Student: This site has a leucine on a helix, with glutamates and a lysine for neighbours. The target is a DUF982 domain-containing protein from Hyphomicrobiales: MVQRLDIRSARYDRMGECVLMNGRQITLAVTRDALEALYDRAFEPEEAVLKAVEEVRRLTRLAEIVPADDGRVLITREWLLNHGRYLPAGAQGR

The binder is a nanobody, numbered sequentially along its chain, and starts as: QVKLEESGGGLVQAGGSLRLSCAASGRTFGITVTGWFRQTPGKERELVAAIVGRDDETHYADSVKGRFTISRDNAKSTVYLQMNSLKPEDTAVYYCAARDGLRRKLYWGPGTQVTVSS

Predicted structure:
Amino acid sequence: MVQRLDIRSARYDRMGECVLMNGRQITLAVTRDALEALYDRAFEPEEAVLKAVEEVRRLTRLAEIVPADDGRVLITREWLLNHGRYLPAGAQGR
Amino acid sequence: QVKLEESGGGLVQAGGSLRLSCAASGRTFGITVTGWFRQTPGKERELVAAIVGRDDETHYADSVKGRFTISRDNAKSTVYLQMNSLKPEDTAVYYCAARDGLRRKLYWGPGTQVTVSS
């Protein structure tokens, strides 16, 4: 399961305000505000990239339950709020 | 409380090699990931390579895969970037960055210039 998301690179996309992580089979996009919701703290762009890399295994497992669209998995704050069991309890109450 | 110092930059001809070092000092046991970023004038910093402290998992930008290798020497608190088959496009200021997960802080080195001439 996790092996199909073999993430080999990461960069910050300013247009989408997200970390793009290219795997061999899919691209994972995690918005900065999604990362902030998951970890309950603010991130500057470069810190967001490093945090996403540090947490790649968790993000990969989370991405397995998000439907892919044309080889891309997009994790947004809105998706996380709709699936609140993956958020810290404080963030869930917003 | 963490200081990062890069070394190893300089001028090299295309096809050559350089090894950058990032020596960390201070309270370094909280560092969970170290990465190398690079920046050219007028552009934003981009991640080149990163190494995750728990299991030495490595990550690379597509533009440097197969040419650059990141590694760590825990005894020296130093992270290395071996840069082989250098191209003029690799010319940039290279910055070491380390994230302390406990303090929620990102530390930066002052940067080292790498210039690849054709």
């Amino acid at each position: 399961m996790v092996q199909r998301l073999d993430i080999r690179s990461a960069r910050y996309d300013r247009m989408g305000e997200c970390v793009l992580m290219n795997g061999r089979q899919i691209t994972l996009a995690v918005t900065r505000d999604a990362l902030e919701a998951l970890y309950d703290r603010a991130f500057e762009p470069e810190e967001a990239v490093l945090k996403a890399v540090e947490e790649v295994r968790r993000l990969t497992r989370l991405a397995e339950i998000v439907p892919a669209d044309d080889g891309r998995v997009l994790i947004t704050r809105e998706w996380l709020l709709n699936h609140g069991r993956y958020l810290p309890a404080g963030a869930q109450g917003r | 409380q963490v200081k990062l110092e890069e070394s190893g930059g300089g001028l090299v001809q295309a096809g050559g090699s350089l090894r950058l070092s990032c020596a960390a000092s201070g309270r370094t046991f909280g560092i969970t990931v170290t990465g190398w970023f690079r920046q050219t004038p007028g552009k934003e910093r981009e991640l080149v390579a990163a190494i995750v402290g728990r299991d030495d998992e490595t990550h690379y930008a597509d533009s440097v895969k197969g040419r650059f290798t990141i590694s760590r020497d825990n005894a020296k608190s130093t992270v290395y970037l071996q840069m082989n088959s250098l191209k003029p496009e690799d010319t940039a200021v290279y910055y070491c960055a380390a994230r302390d997960g406990l303090r929620r802080k990102l530390y930066w080195g002052p940067g080292t210039q790498v210039t690849v001439s054709s």

Tutor: That leucine is the target's L50. All structures and outcomes here are computed, so each change in binding is a prediction rather than a measurement.

Student: What does the mutation G35M do, in CDR1?

Tutor: It is expected to hurt badly. The binder's G35 just grazes the target's L50, and with methionine no reliable binding arrangement emerges, perhaps for lack of room.

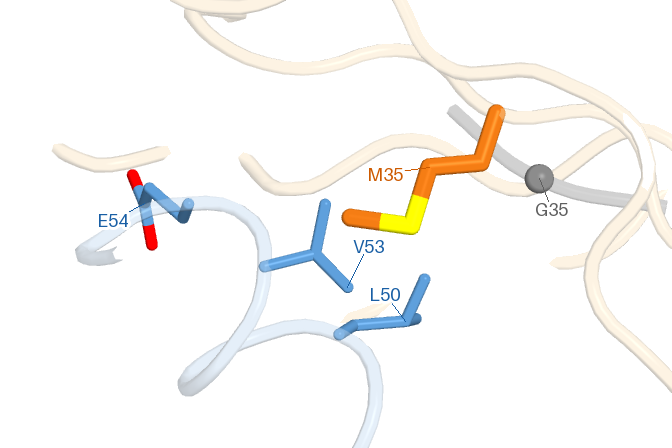
G35M near the target's L50, V53 and E54, with the old side chain gray, the new one orange and target residues blue. In every panel, a dashed line is a polar contact in that particular model; the text counts only contacts that most of the models share.

Student: And G101S, in CDR3?

Tutor: No real change is expected. Glycine has no lasting contact, and serine only brushes the target's E54. The starting design remains the running best.

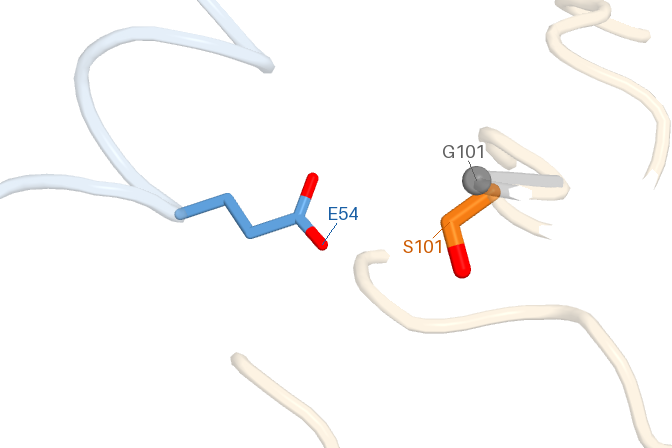
G101S beside the target's E54.

Student: What about L106G, in the same loop?

Tutor: That is expected to hurt severely. The leucine rests against the target's E46 and E47. Glycine removes that surface and loosens the backbone, and the model finds no convincing complex.

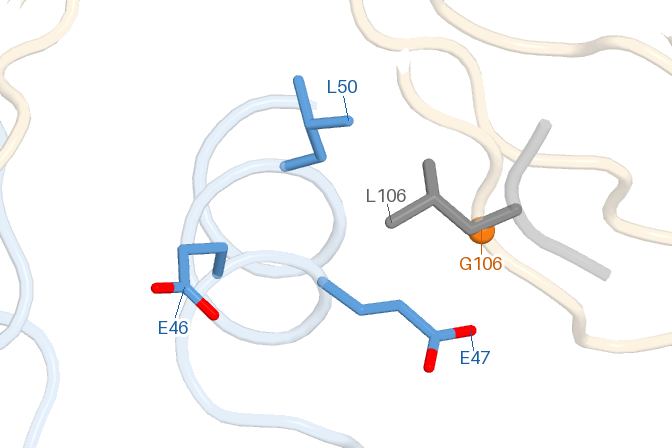
L106G with the target's E46, E47 and L50.

Student: How does G35Y fare?

Tutor: It is expected to hurt greatly. Light contact with the target's L50 gives way to uncertain docking, probably because the ring is too bulky.

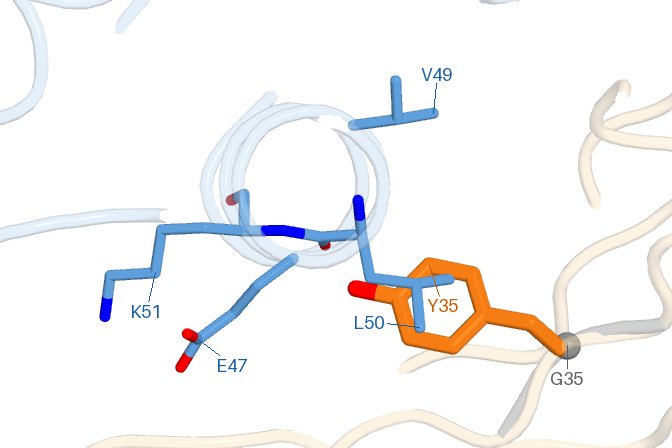
G35Y overlaid on the earlier pose, near the target's E47, V49, L50 and K51.

Student: What happens with R104N, in CDR3?

Tutor: It is expected to help, and becomes the running best. The arginine lies against the target's R41, positive beside positive. Asparagine keeps the contact without the charge, which plausibly relieves repulsion. Elsewhere, the binder's D62 gains a hydrogen bond to the target's N22, and the binder's R54 comes near the target's R57.

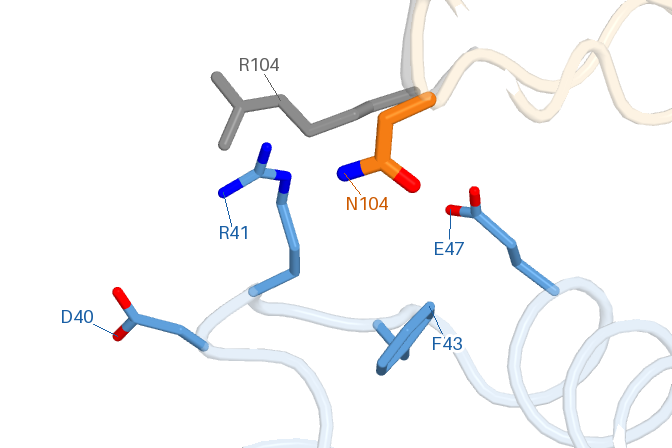
R104N with the target's D40, R41, F43 and E47.

Student: Now that we carry N104, what about G35K?

Tutor: Expect it to hurt badly. Where glycine skims the target's L50, lysine brings length and charge, and no dependable complex is predicted.

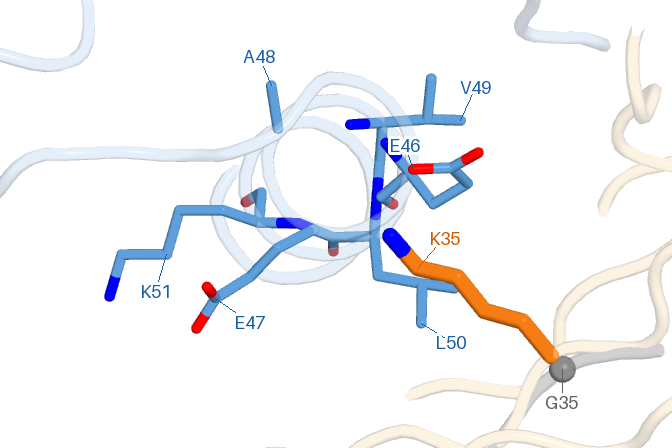
G35K overlaid on the earlier pose, near the target's E46, E47, L50 and K51.

Student: And G35V?

Tutor: It is expected to hurt, though less than the larger replacements. Valine still grazes the target's L50, but its surroundings shift. The binder's V33, F37 and E44 lose their packing on the target's L50, E46 and R14, respectively. New contacts, including a salt bridge from the binder's R45 to the target's E46, apparently fail to compensate.

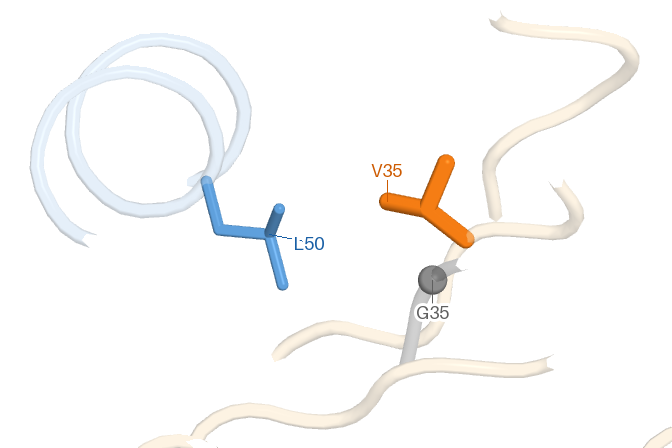
G35V beside the target's L50.

Student: What does H59D do, in CDR2?

Tutor: This mutation is expected to hurt a great deal. Histidine leans on the target's V53 and V56, while aspartate leaves the binder's placement unresolved. A short, charged group probably suits that nonpolar patch poorly.

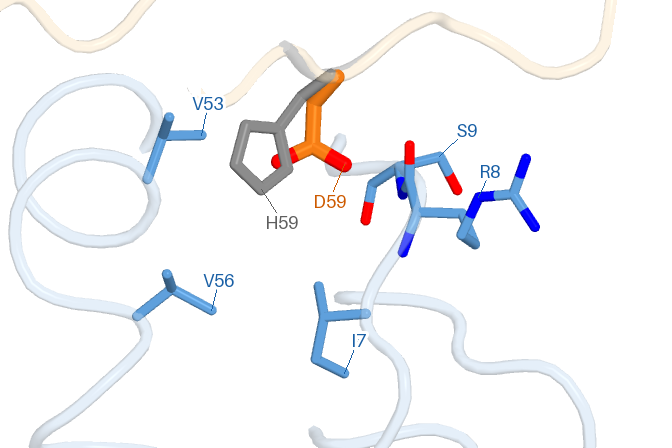
H59D overlaid on the earlier pose, near the target's I7, R8, V53 and V56.

Student: How about R99H, in CDR3?

Tutor: It is expected to hurt. Arginine forms salt bridges with the target's E47 and E54, despite lying against the positive K51. Histidine, shorter and mostly neutral, loses those bridges and makes only glancing contact with the target's R41, K51 and E54.

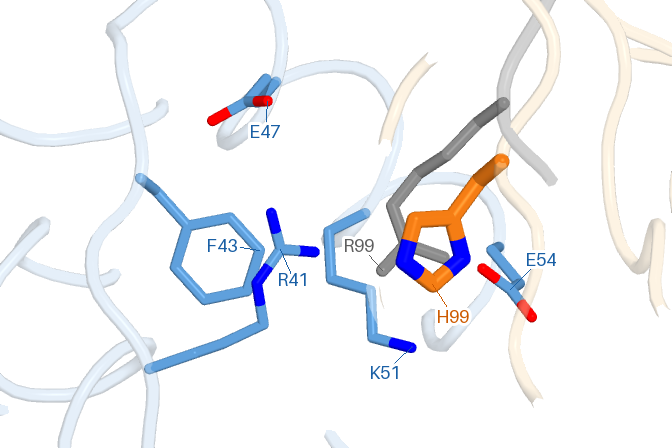
R99H among the target's R41, E47, K51 and E54.

Student: And L106P?

Tutor: Proline is expected to hurt severely. In the running best, leucine sits against the target's E47, and the variant has no trustworthy docked position. Proline has less reach and may also distort the loop.

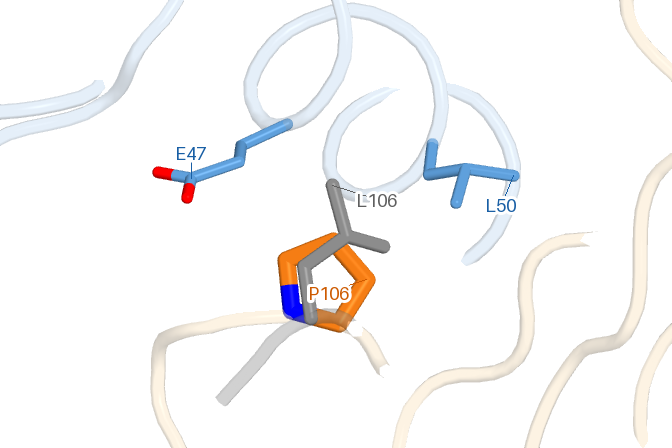
L106P with the target's E47 and L50.

Student: What comes of D55V, in CDR2?

Tutor: It is expected to make little difference, so it is not kept. Aspartate's salt bridge to the target's R57 disappears, valine makes no lasting contact, and the binder's H59 slips off the target's V56. The bridge seems dispensable, perhaps because the binder's E57 also pairs with that arginine.

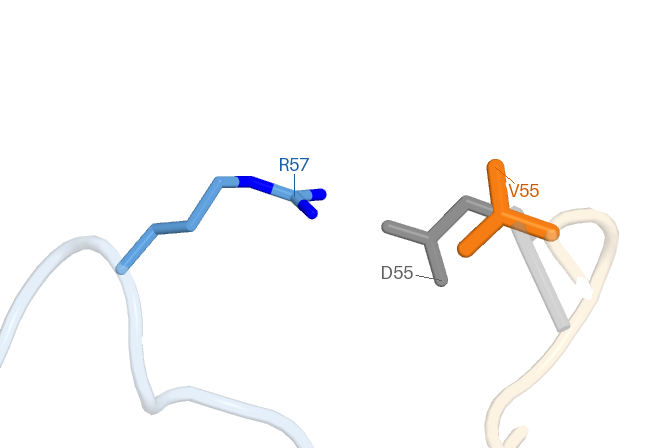
D55V near the target's R57.

Student: What about R99K?

Tutor: It is expected to hurt badly. Lysine loses the salt bridges to the target's E47 and E54, yet holds a positive charge near its R41 and K51. Repulsion without the compensating attraction could explain why it fares worse than histidine. Arginine's longer reach and broad, forked tip seem to matter.

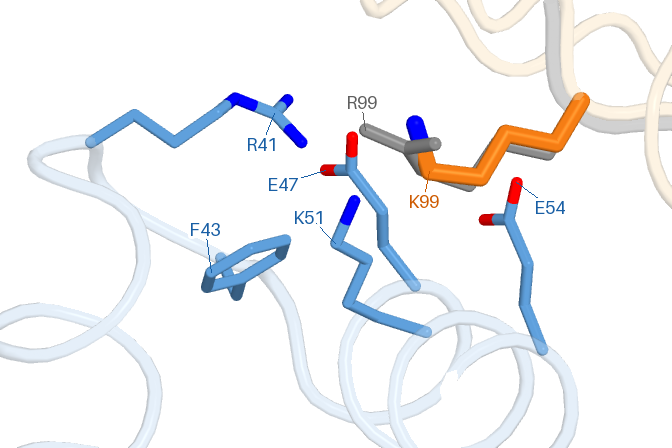
R99K among the target's R41, E47, K51 and E54.

Student: And R54Q, in CDR2?

Tutor: That is expected to hurt. The binder's arginine sits near the target's R57, and glutamine has no steady contact, so like charges alone would suggest the opposite result. The binder's D62 does lose a hydrogen bond to the target's S9, but the contacts offer no clear explanation.

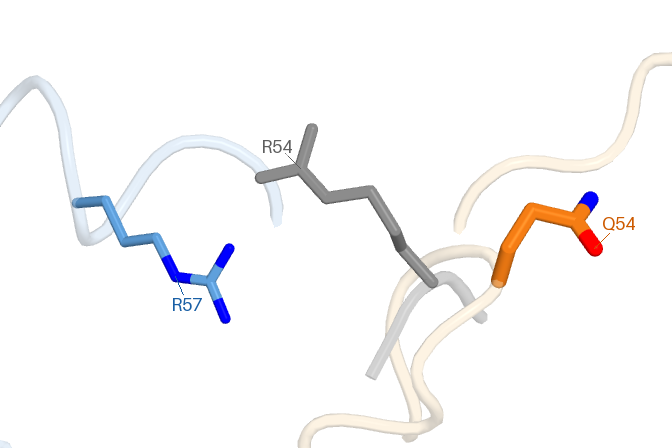
R54Q near the target's R57.

Student: How does V33W fare, in CDR1?

Tutor: Tryptophan is expected to hurt greatly. Valine nestles against the target's L50 and E54, whereas the variant yields no credible complex. The large ring likely overfills that space.

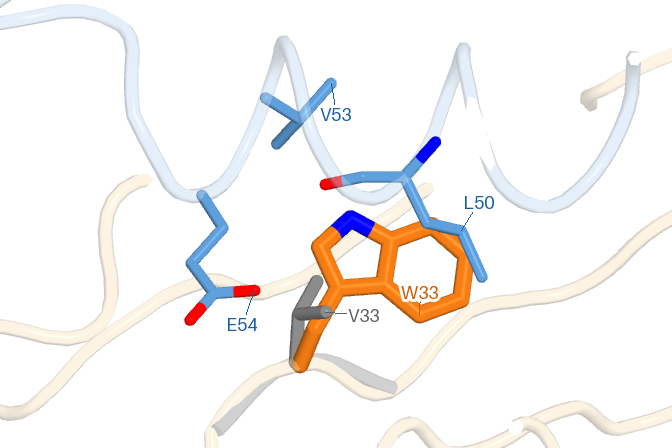
V33W overlaid on the earlier pose, near the target's L50, V53 and E54.

Student: What does L106R do?

Tutor: It too is expected to hurt badly. Leucine lies on the target's E47, but arginine gives no reliable arrangement despite its complementary charge. Together with glycine and proline, this suggests that leucine's nonpolar shape is what counts.

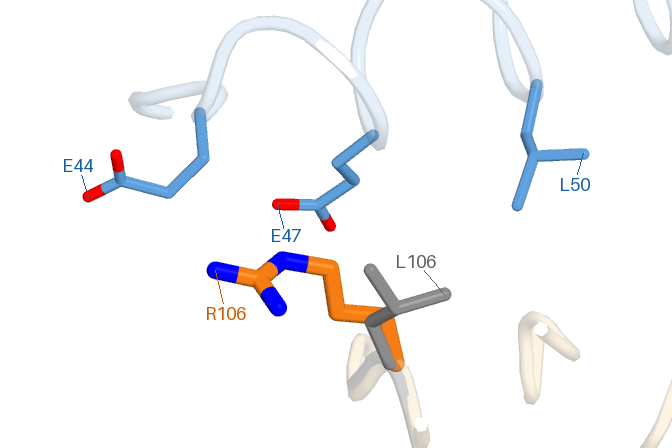
L106R with the target's E44, E47 and L50.

Student: What about G53S, in CDR2?

Tutor: It is expected to help, and joins N104 in the running best. Neither glycine nor serine keeps contact with the target, though the binder's H59 trades the target's V56 for I7. Serine may steady the loop, but the contacts do not establish why it is favored.

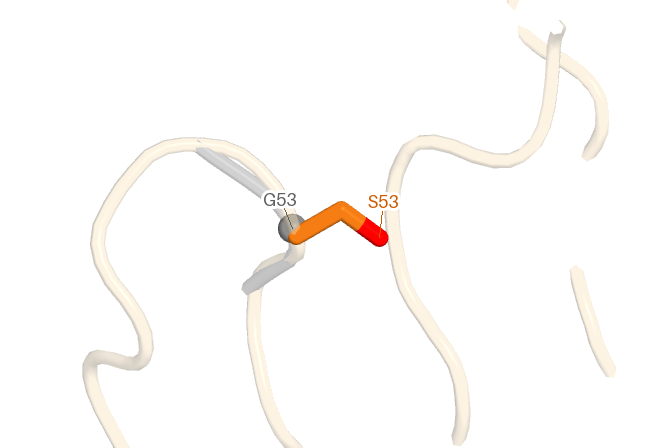
G53S, with no target residue close enough to draw.

Student: With S53 carried along, what does F29D do, in CDR1?

Tutor: Binding is expected to stay about the same. Neither side chain engages the target consistently, and the phenylalanine stays.

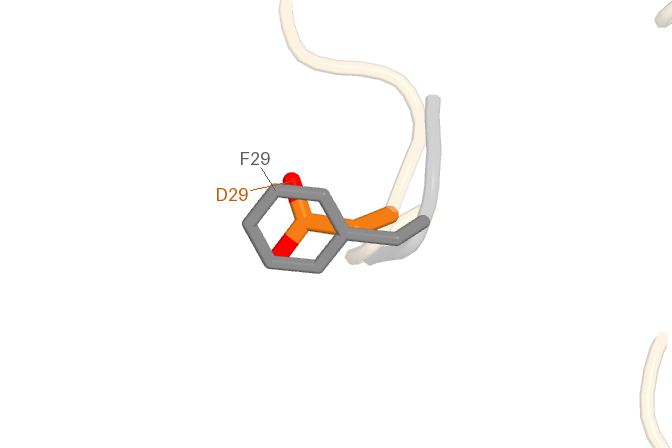
F29D, with no target residue close enough to draw.

Student: And D55N?

Tutor: This round is expected neither to help nor to hurt appreciably. The salt bridge to the target's R57 fades to a light touch, while the binder's R45 gains a backbone hydrogen bond with the target's R14. As with valine, losing the charge seems to cost little. The running best is unchanged.

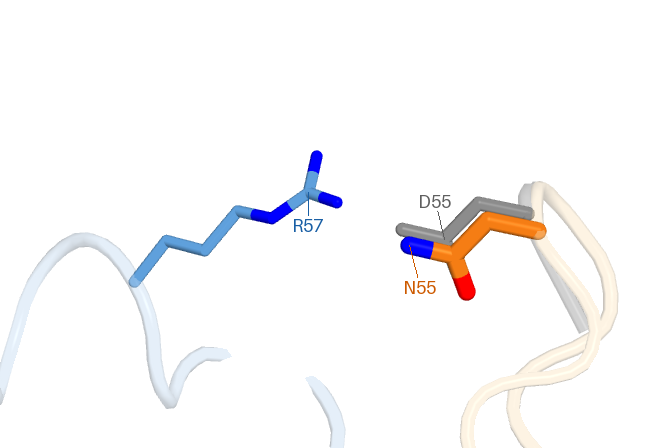
D55N near the target's R57.

Student: Which design comes out on top?

Tutor: The one carrying G53S+R104N. It is predicted to bind far better than the start, although its modelled interface is only moderately certain. Its sequence is: QVKLEESGGGLVQAGGSLRLSCAASGRTFGITVTGWFRQTPGKERELVAAIVSRDDETHYADSVKGRFTISRDNAKSTVYLQMNSLKPEDTAVYYCAARDGLRNKLYWGPGTQVTVSS

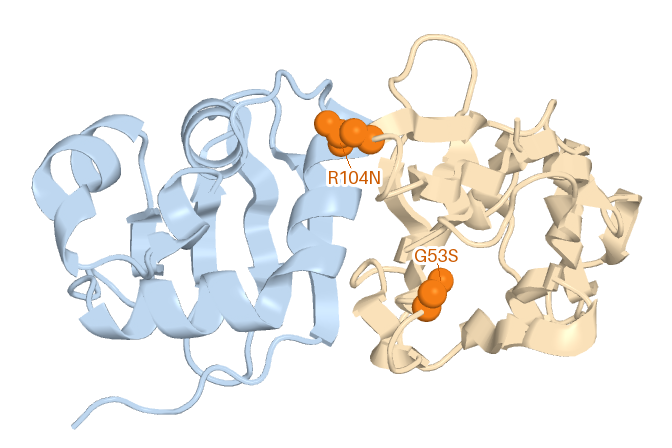
The whole final complex, target pale blue and binder pale orange, with the side chains that differ from the start as orange spheres.

Student: So what does this target want from a binder?

Tutor: The predictions favor a close fit against the helix around the target's L50. On the binder, that means a compact valine at 33, glycine at 35 and leucine at 106. Arginine at 99 bridges the target's E47 and E54, and histidine at 59 covers its I7, R8 and V53. Neutral asparagine is preferred to arginine at 104, beside the target's R41. Serine at 53 and arginine at 54 are favored for less obvious reasons, while 29, 55 and 101 tolerate the replacements tried.

The binder's framework takes part too, though no round tests it. F37 and W108 lie against the target's E46, E44 pairs with its R14, and Y60 makes a backbone hydrogen bond with its R8.

The predictions argue against added bulk at 33 or 35, aspartate at 59, and replacing R99 or L106. They also caution against designing by charge alone, since a side chain with the matching charge still needs a shape that fits.